Student: The target is Glucans biosynthesis protein G, from Enterobacteriaceae.

Target sequence: MRRITLTLCRPAVLPATSSNRNLIRQPDGTIAFIVDFTGAEMKKLPADTPVTAQASIGDNAEIVENTVRYNPVTKGWRMILRVKVKDPKKTTDMRAALVNTDQTLSETWSYQLPANE

Starting minibinder: GSPYERETKEGVSYEEAREILAKYGAEDELEPVPVGESYWKLINIYEYENGITAYSMPYKSKEDAEKEVKYLKSKNKYAKFIILKITNN

Here is the predicted structure of the unmutated complex.
């Protein structure tokens, strides 16, 4: 009988959670997603931690900006993910997580942009 | 550029900042701070024929916010900016 799996049920460490702050349609036709990440373990990180976003997007769009900035008020990080949709009549799926080099710091943020008709 | 291309305002209370941000649909982007603390917020505003779109970002210093303004202007000459020094009184 294995007991190791659930004794490692990560009760001590939870990844940072994401919060959608805004969705902004830009005059150049791109769309910016403003996403805040915070959590108890993330708040322990130094402000100068080199946090970046690992983001992916389906083939109906491309990422044109992927910026992560420290938020000193929340002691978390804010991601600005700006995308350019190719065919507005199709949906666009995207995902992102914050990382420090090889360490994943957050849950995976996911969003499906609906088709525009 | 135009003088209104960038506006800087200091001494902005939390309630006033919320009102300003609400004009642009960005009031949920306002960070709470402890009483007596301050930070800088850059509001990036795009006006187009049928509306306004904006987003904001907090900074530790005015200089950091102004550096971002220079970067964003190099990408879009029609963007307008508001820089606020927000203090929770």
């Amino acid at each position: 009988m294995r007991r190791i799996t659930l004794t490692l049920c990560r009760p001590a460490v939870l990844p940072a959670t994401s919060s959608n702050r805004n969705l902004i349609r830009q005059p150049d036709g791109t769309i910016a997603f403003i996403v805040d990440f915070t959590g108890a373990e993330m708040k322990k990180l130094p402000a100068d931690t080199p946090v970046t976003a690992q983001a992916s997007i389906g083939d109906n769009a491309e990422i044109v900006e992927n910026t992560v900035r420290y938020n000193p008020v929340t002691k978390g990080w804010r991601m600005i993910l700006r995308v350019k949709v190719k065919d507005p009549k199709k949906t666009t799926d995207m995902r992102a997580a914050l990382v420090n080099t090889d360490q994943t710091l957050s849950e995976t943020w996911s969003y499906q942009l609906p088709a525009n008709e | 550029g135009s003088p209104y291309e960038r506006e800087t305002k200091e001494g902005v209370s939390y309630e006033e900042a919320r009102e300003i941000l609400a004009k642009y649909g960005a009031e949920d982007e306002l960070e709470p701070v402890p009483v007596g603390e301050s930070y800088w917020k850059l509001i990036n505003i795009y006006e187009y024929e049928n509306g306004i779109t904006a987003y904001s970002m907090p900074y530790k210093s005015k200089e950091d916010a102004e550096k971002e303004v220079k970067y964003l202007k190099s990408k879009n000459k029609y963007a307008k900016f508001i820089i606020l020094k927000i203090t929770n009184n």

Tutor: All structures and binding effects here are computed, not measured.

Student: Is K to F at position 41 predicted to be neutral for binding?

Tutor: No, it's highly beneficial. The binder's K41, in strand 2, sits near the target's R78, and removing that like-charge repulsion probably helps, since F41 makes no steady target contact. The binder's E29 and E31 also gain salt bridges to target R21, though a few other contacts go. This becomes the parent sequence.

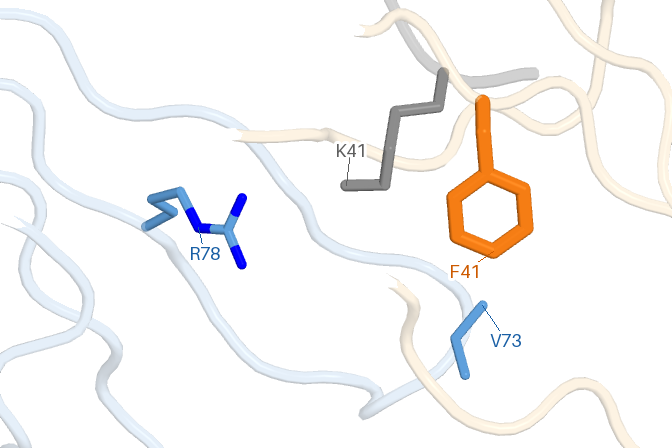
K to F at position 41 near target V73 and R78, with the old side chain gray, the new orange and target residues blue. Dashes in these pictures mark polar contacts in a single prediction; only those that persist from model to model count as bonds in the text.

Student: Would I regret ordering Y to V at position 46, A to L at 54 and M to E at 57 together?

Tutor: Probably; predicted binding gets far worse, with no reliable bound structure. The parent's Y46 lies against target I24, Q26 and P27, its A54 grazes N22 and I24, and its M57 meets R69, N71 and R78. Reshaping this strand surface may spoil the fit, but no single mutation can be blamed.

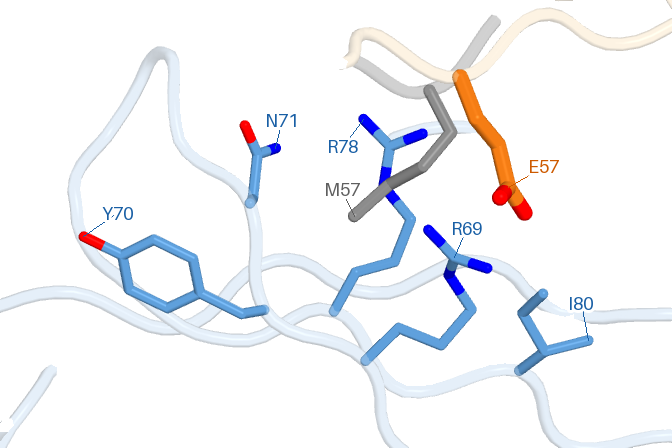
M to E at position 57, with target R69, N71 and R78.

Student: Is predicted binding better after P to A at position 58, or not?

Tutor: Not. It's worse. The binder's P58, in strand 3, nestles against target N71 and V73. Alanine reaches only P72, and the neighboring binder M57 loses N71 and R78. Proline's rigid ring may hold this stretch in place.

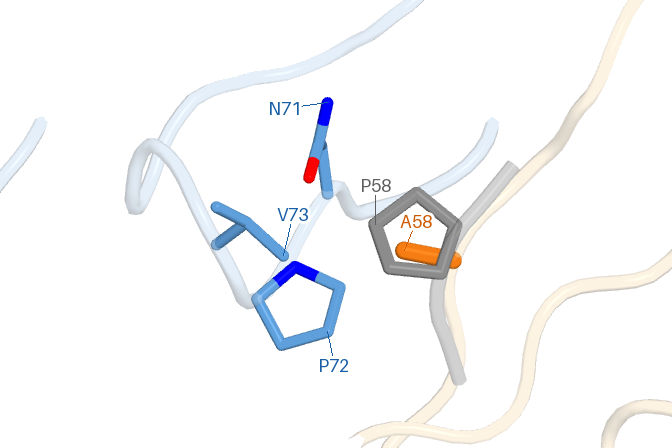
P to A at position 58, with target N71, P72 and V73.

Student: Would V to I at position 35 leave the binder binding any differently from the parent sequence?

Tutor: No, essentially no differently in the model. Neither side chain at this loop position keeps contact with the target, so we keep valine.

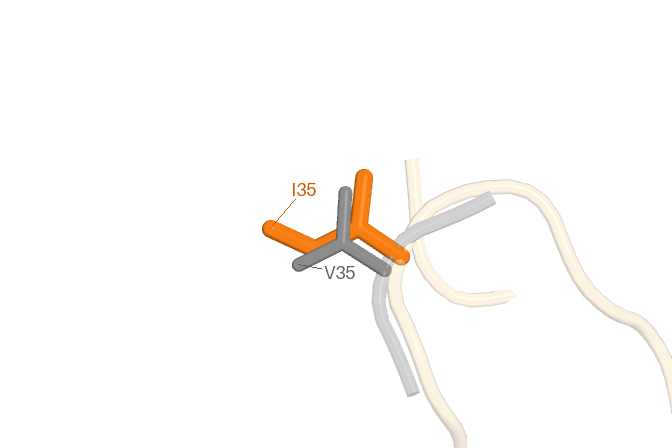
V to I at position 35, with no target residue nearby.

Student: Are E to A at position 29, P to D at 32 and E to K at 68 neutral together?

Tutor: No, they're predicted to be very detrimental, leaving no trustworthy complex. The binder's helical E29 and E68 form salt bridges with target R21 and R69, while its P32 only brushes V73. Removing one acid and reversing the other's charge plausibly hurts, though the mutations aren't separated.

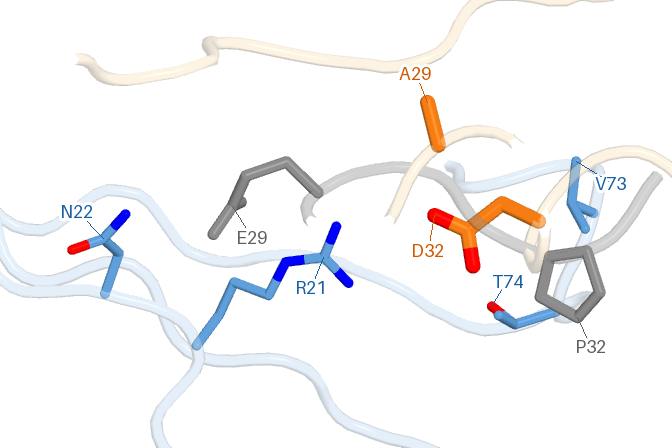
E to A at position 29 and P to D at 32, overlaid on the earlier pose, with target R21, N22 and V73.

Student: Would I regret ordering I to V at position 86?

Tutor: Not really; predicted binding is about unchanged. This strand 4 position has no lasting target contact either way, and isoleucine stays.

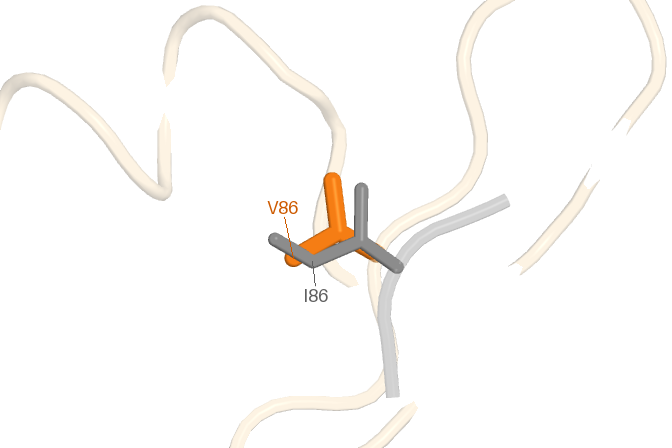
I to V at position 86, with no target residue nearby.

Student: Is binding better after N to T at position 76?

Tutor: Not better; about unchanged in the prediction. The binder's loop residue N76 hydrogen-bonds to target Q26, which threonine only skims. That bond seems dispensable, but the parent keeps asparagine.

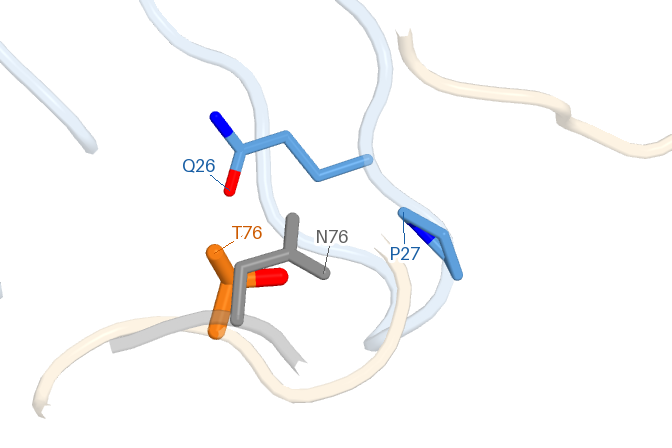
N to T at position 76, with target Q26 and P27.

Student: Would Y to R at position 48 change how it binds?

Tutor: No, the computed strength is essentially the same. Both side chains extend from strand 2 to rest against target R25, and arginine adds a hydrogen bond to the backbone of target Q26. An extra bond need not bring a gain, so tyrosine stays.

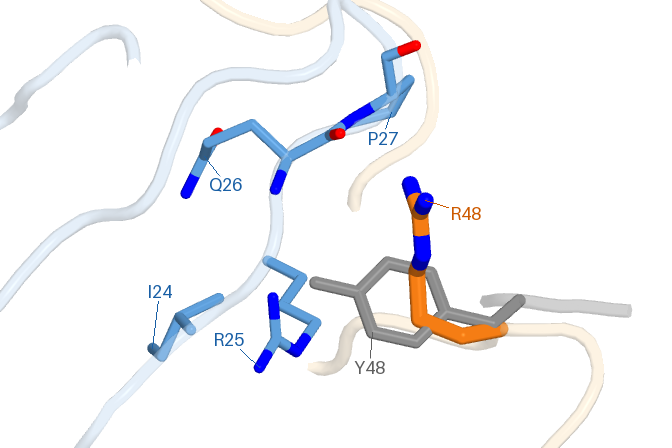
Y to R at position 48, with target R25 and Q26.

Student: Is I to T at position 43 neutral?

Tutor: No, it's predicted to be beneficial, and it joins the parent sequence. Neither residue at this strand 2 position steadily touches the target, so the contacts don't explain the gain.

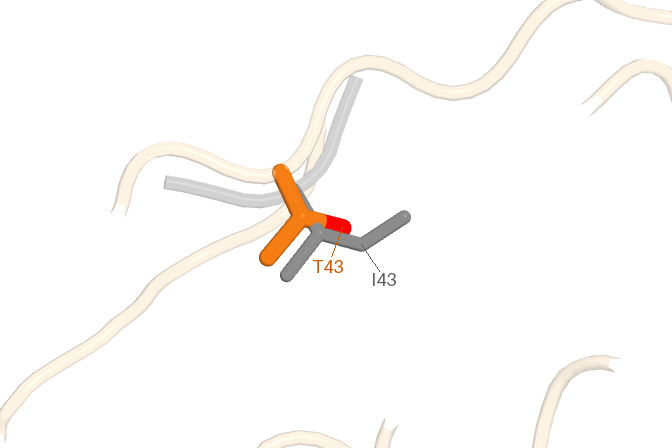
I to T at position 43, with no target residue nearby.

Student: Is Y to H at position 71 something I'd regret ordering?

Tutor: Probably; modelled binding gets worse. The binder's Y71, in helix 3, hydrogen-bonds to target E65 and presses against E65 and T67. Histidine keeps the bond but loses the packing, suggesting that the larger ring matters.

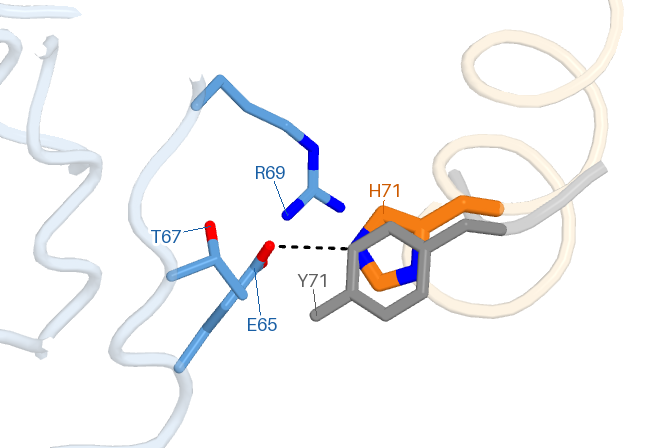
Y to H at position 71, with target E65 and T67.

Student: Is binding better after Y to F at position 39, or not?

Tutor: Not better; predicted to be much the same. Both rings on strand 2 cover target P72 and V73, so the hydroxyl appears unnecessary against this nonpolar loop. We keep tyrosine.

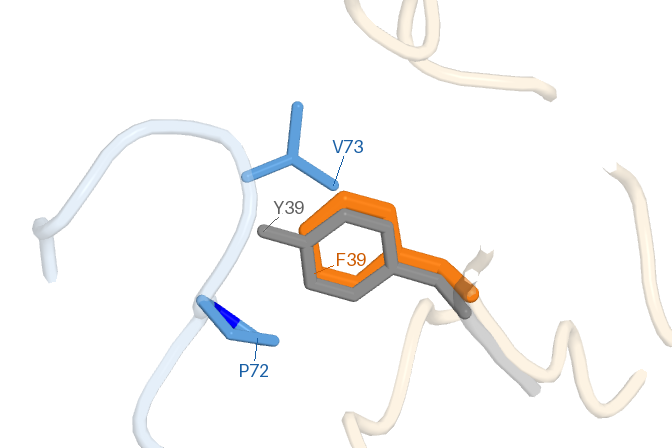
Y to F at position 39, with target P72 and V73.

Student: Would M to W at position 57 leave it binding any differently?

Tutor: Yes, far more weakly by prediction, with no credible docked arrangement. The binder's flexible M57 fits against target R69, N71 and R78. A bulky, rigid tryptophan probably cannot follow that surface.

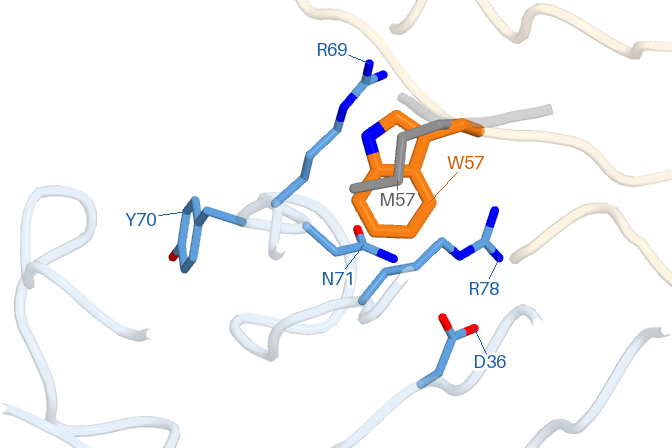
M to W at position 57, with target R69, N71 and R78.

Student: Are V to I at position 33, F to K at 41 and T to I at 43 neutral as a set?

Tutor: No, the prediction is far worse, and the complex is uncertain. None of these positions steadily contacts the target in the parent. The step undoes both earlier gains and may restore the repulsion from target R78, but each mutation's share is unknown.

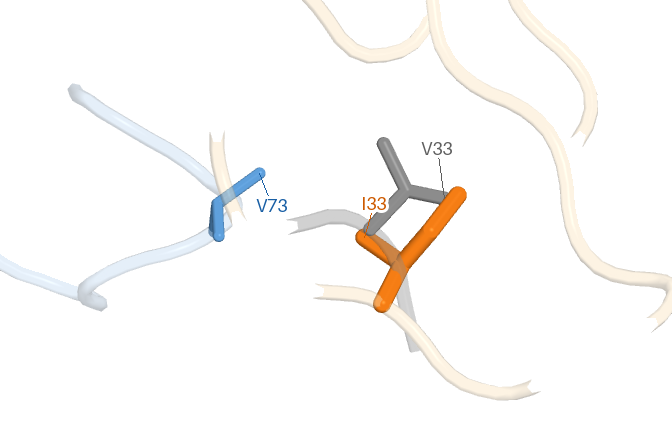
V to I at position 33, overlaid on the earlier pose, with target V73.

Student: Would I regret ordering T to S at position 53?

Tutor: No, it improves predicted binding. Serine keeps threonine's contact with target I24 and adds a hydrogen bond to the backbone of target R25. Dropping the methyl may let this part of strand 3 settle more comfortably. S53 enters the parent sequence.

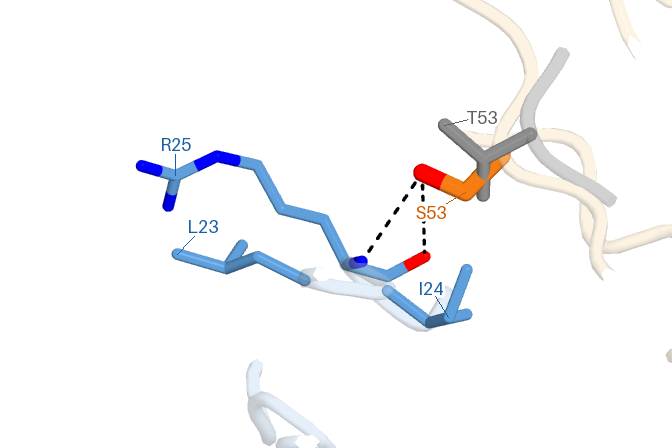
T to S at position 53, with target I24 and R25.

Student: Is binding better after R to E at position 6, P to N at 32 and L to K at 72?

Tutor: Better, yes, as predicted binding goes, and all three carry forward. Position 6 has no steady target contact, and 32 still just grazes target V73. In helix 3, K72 forms a salt bridge with target E65, where leucine made no steady contact. The binder's D28 and E29 also gain salt bridges to target R21 and R78 respectively, while its E31 loses one to R21. The lysine is a plausible contributor, but isn't tested alone.

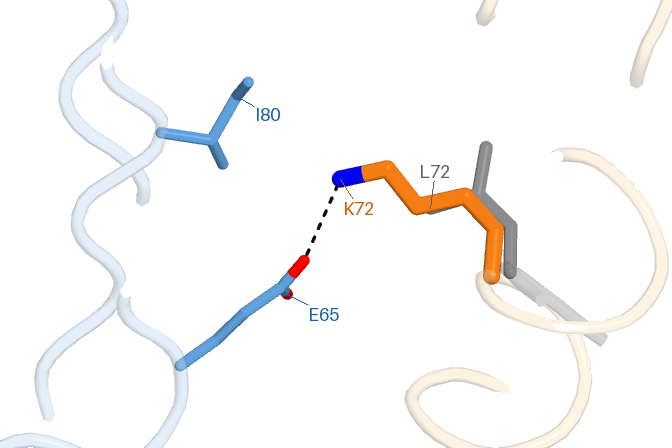
L to K at position 72, with target E65 and I80.

Student: Would P to L at position 58 make it bind any differently?

Tutor: Yes, far more weakly in the model. Proline now touches target N71, P72 and V73, whereas leucine keeps only P72. The binder gains contacts with target I80 and R82 but loses others with N22, I24 and V73, suggesting a shifted fit. As with alanine, proline's shape seems to be missed.

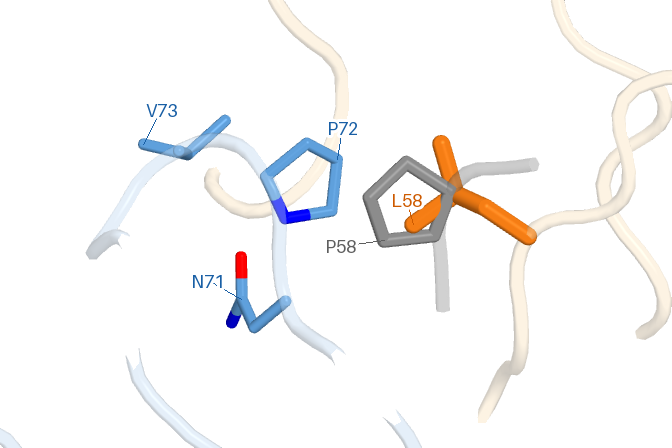
P to L at position 58, with target N71, P72 and V73.

Student: Are Y to S at position 48, P to F at 58 and Y to E at 78 neutral together?

Tutor: No, they're predicted to be strongly detrimental. The binder's Y48 covers target R25, Q26 and P27, and its loop residue Y78 covers P27 and D28; their replacements hardly reach the target. F58 keeps proline's contacts, yet binder M57 moves from target N71 and R78 to I80. Lost aromatic packing and the lost proline could both contribute.

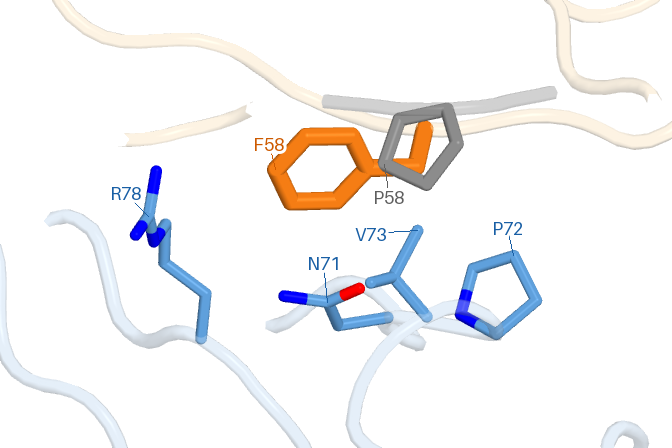
P to F at position 58, with target N71, P72, V73 and R78.

Student: Which design comes out best?

Tutor: The one with E6, N32, F41, T43, S53 and K72, predicted to bind far better than the start, with a confidently modelled interface.

Final sequence: GSPYEEETKEGVSYEEAREILAKYGAEDELENVPVGESYWFLTNIYEYENGISAYSMPYKSKEDAEKEVKYKKSKNKYAKFIILKITNN

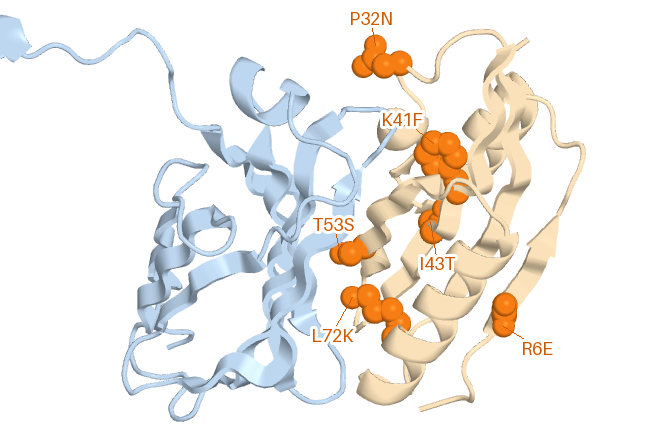
The final complex, with the target pale blue, the binder pale orange and side chains that differ from the start as orange spheres.

Student: What does this target want from a binder?

Tutor: The predictions favor a strand 3 that hydrogen-bonds to the target's backbone at N22 and R78, with a small serine at 53, flexible methionine at 57 and proline at 58. Around it, binder rings at 39, 46, 48, 55, 71 and 78 supply packing, though 39 accepts phenylalanine and 48 arginine.

They also favor complementary charges: binder acids at 28, 29 and 68 facing the target's arginines, and probably lysine at 72 facing target E65. Phenylalanine at 41 and threonine at 43 help without steady target contact. They argue against lysine at 41, tryptophan at 57, histidine at 71 and replacing the proline at 58.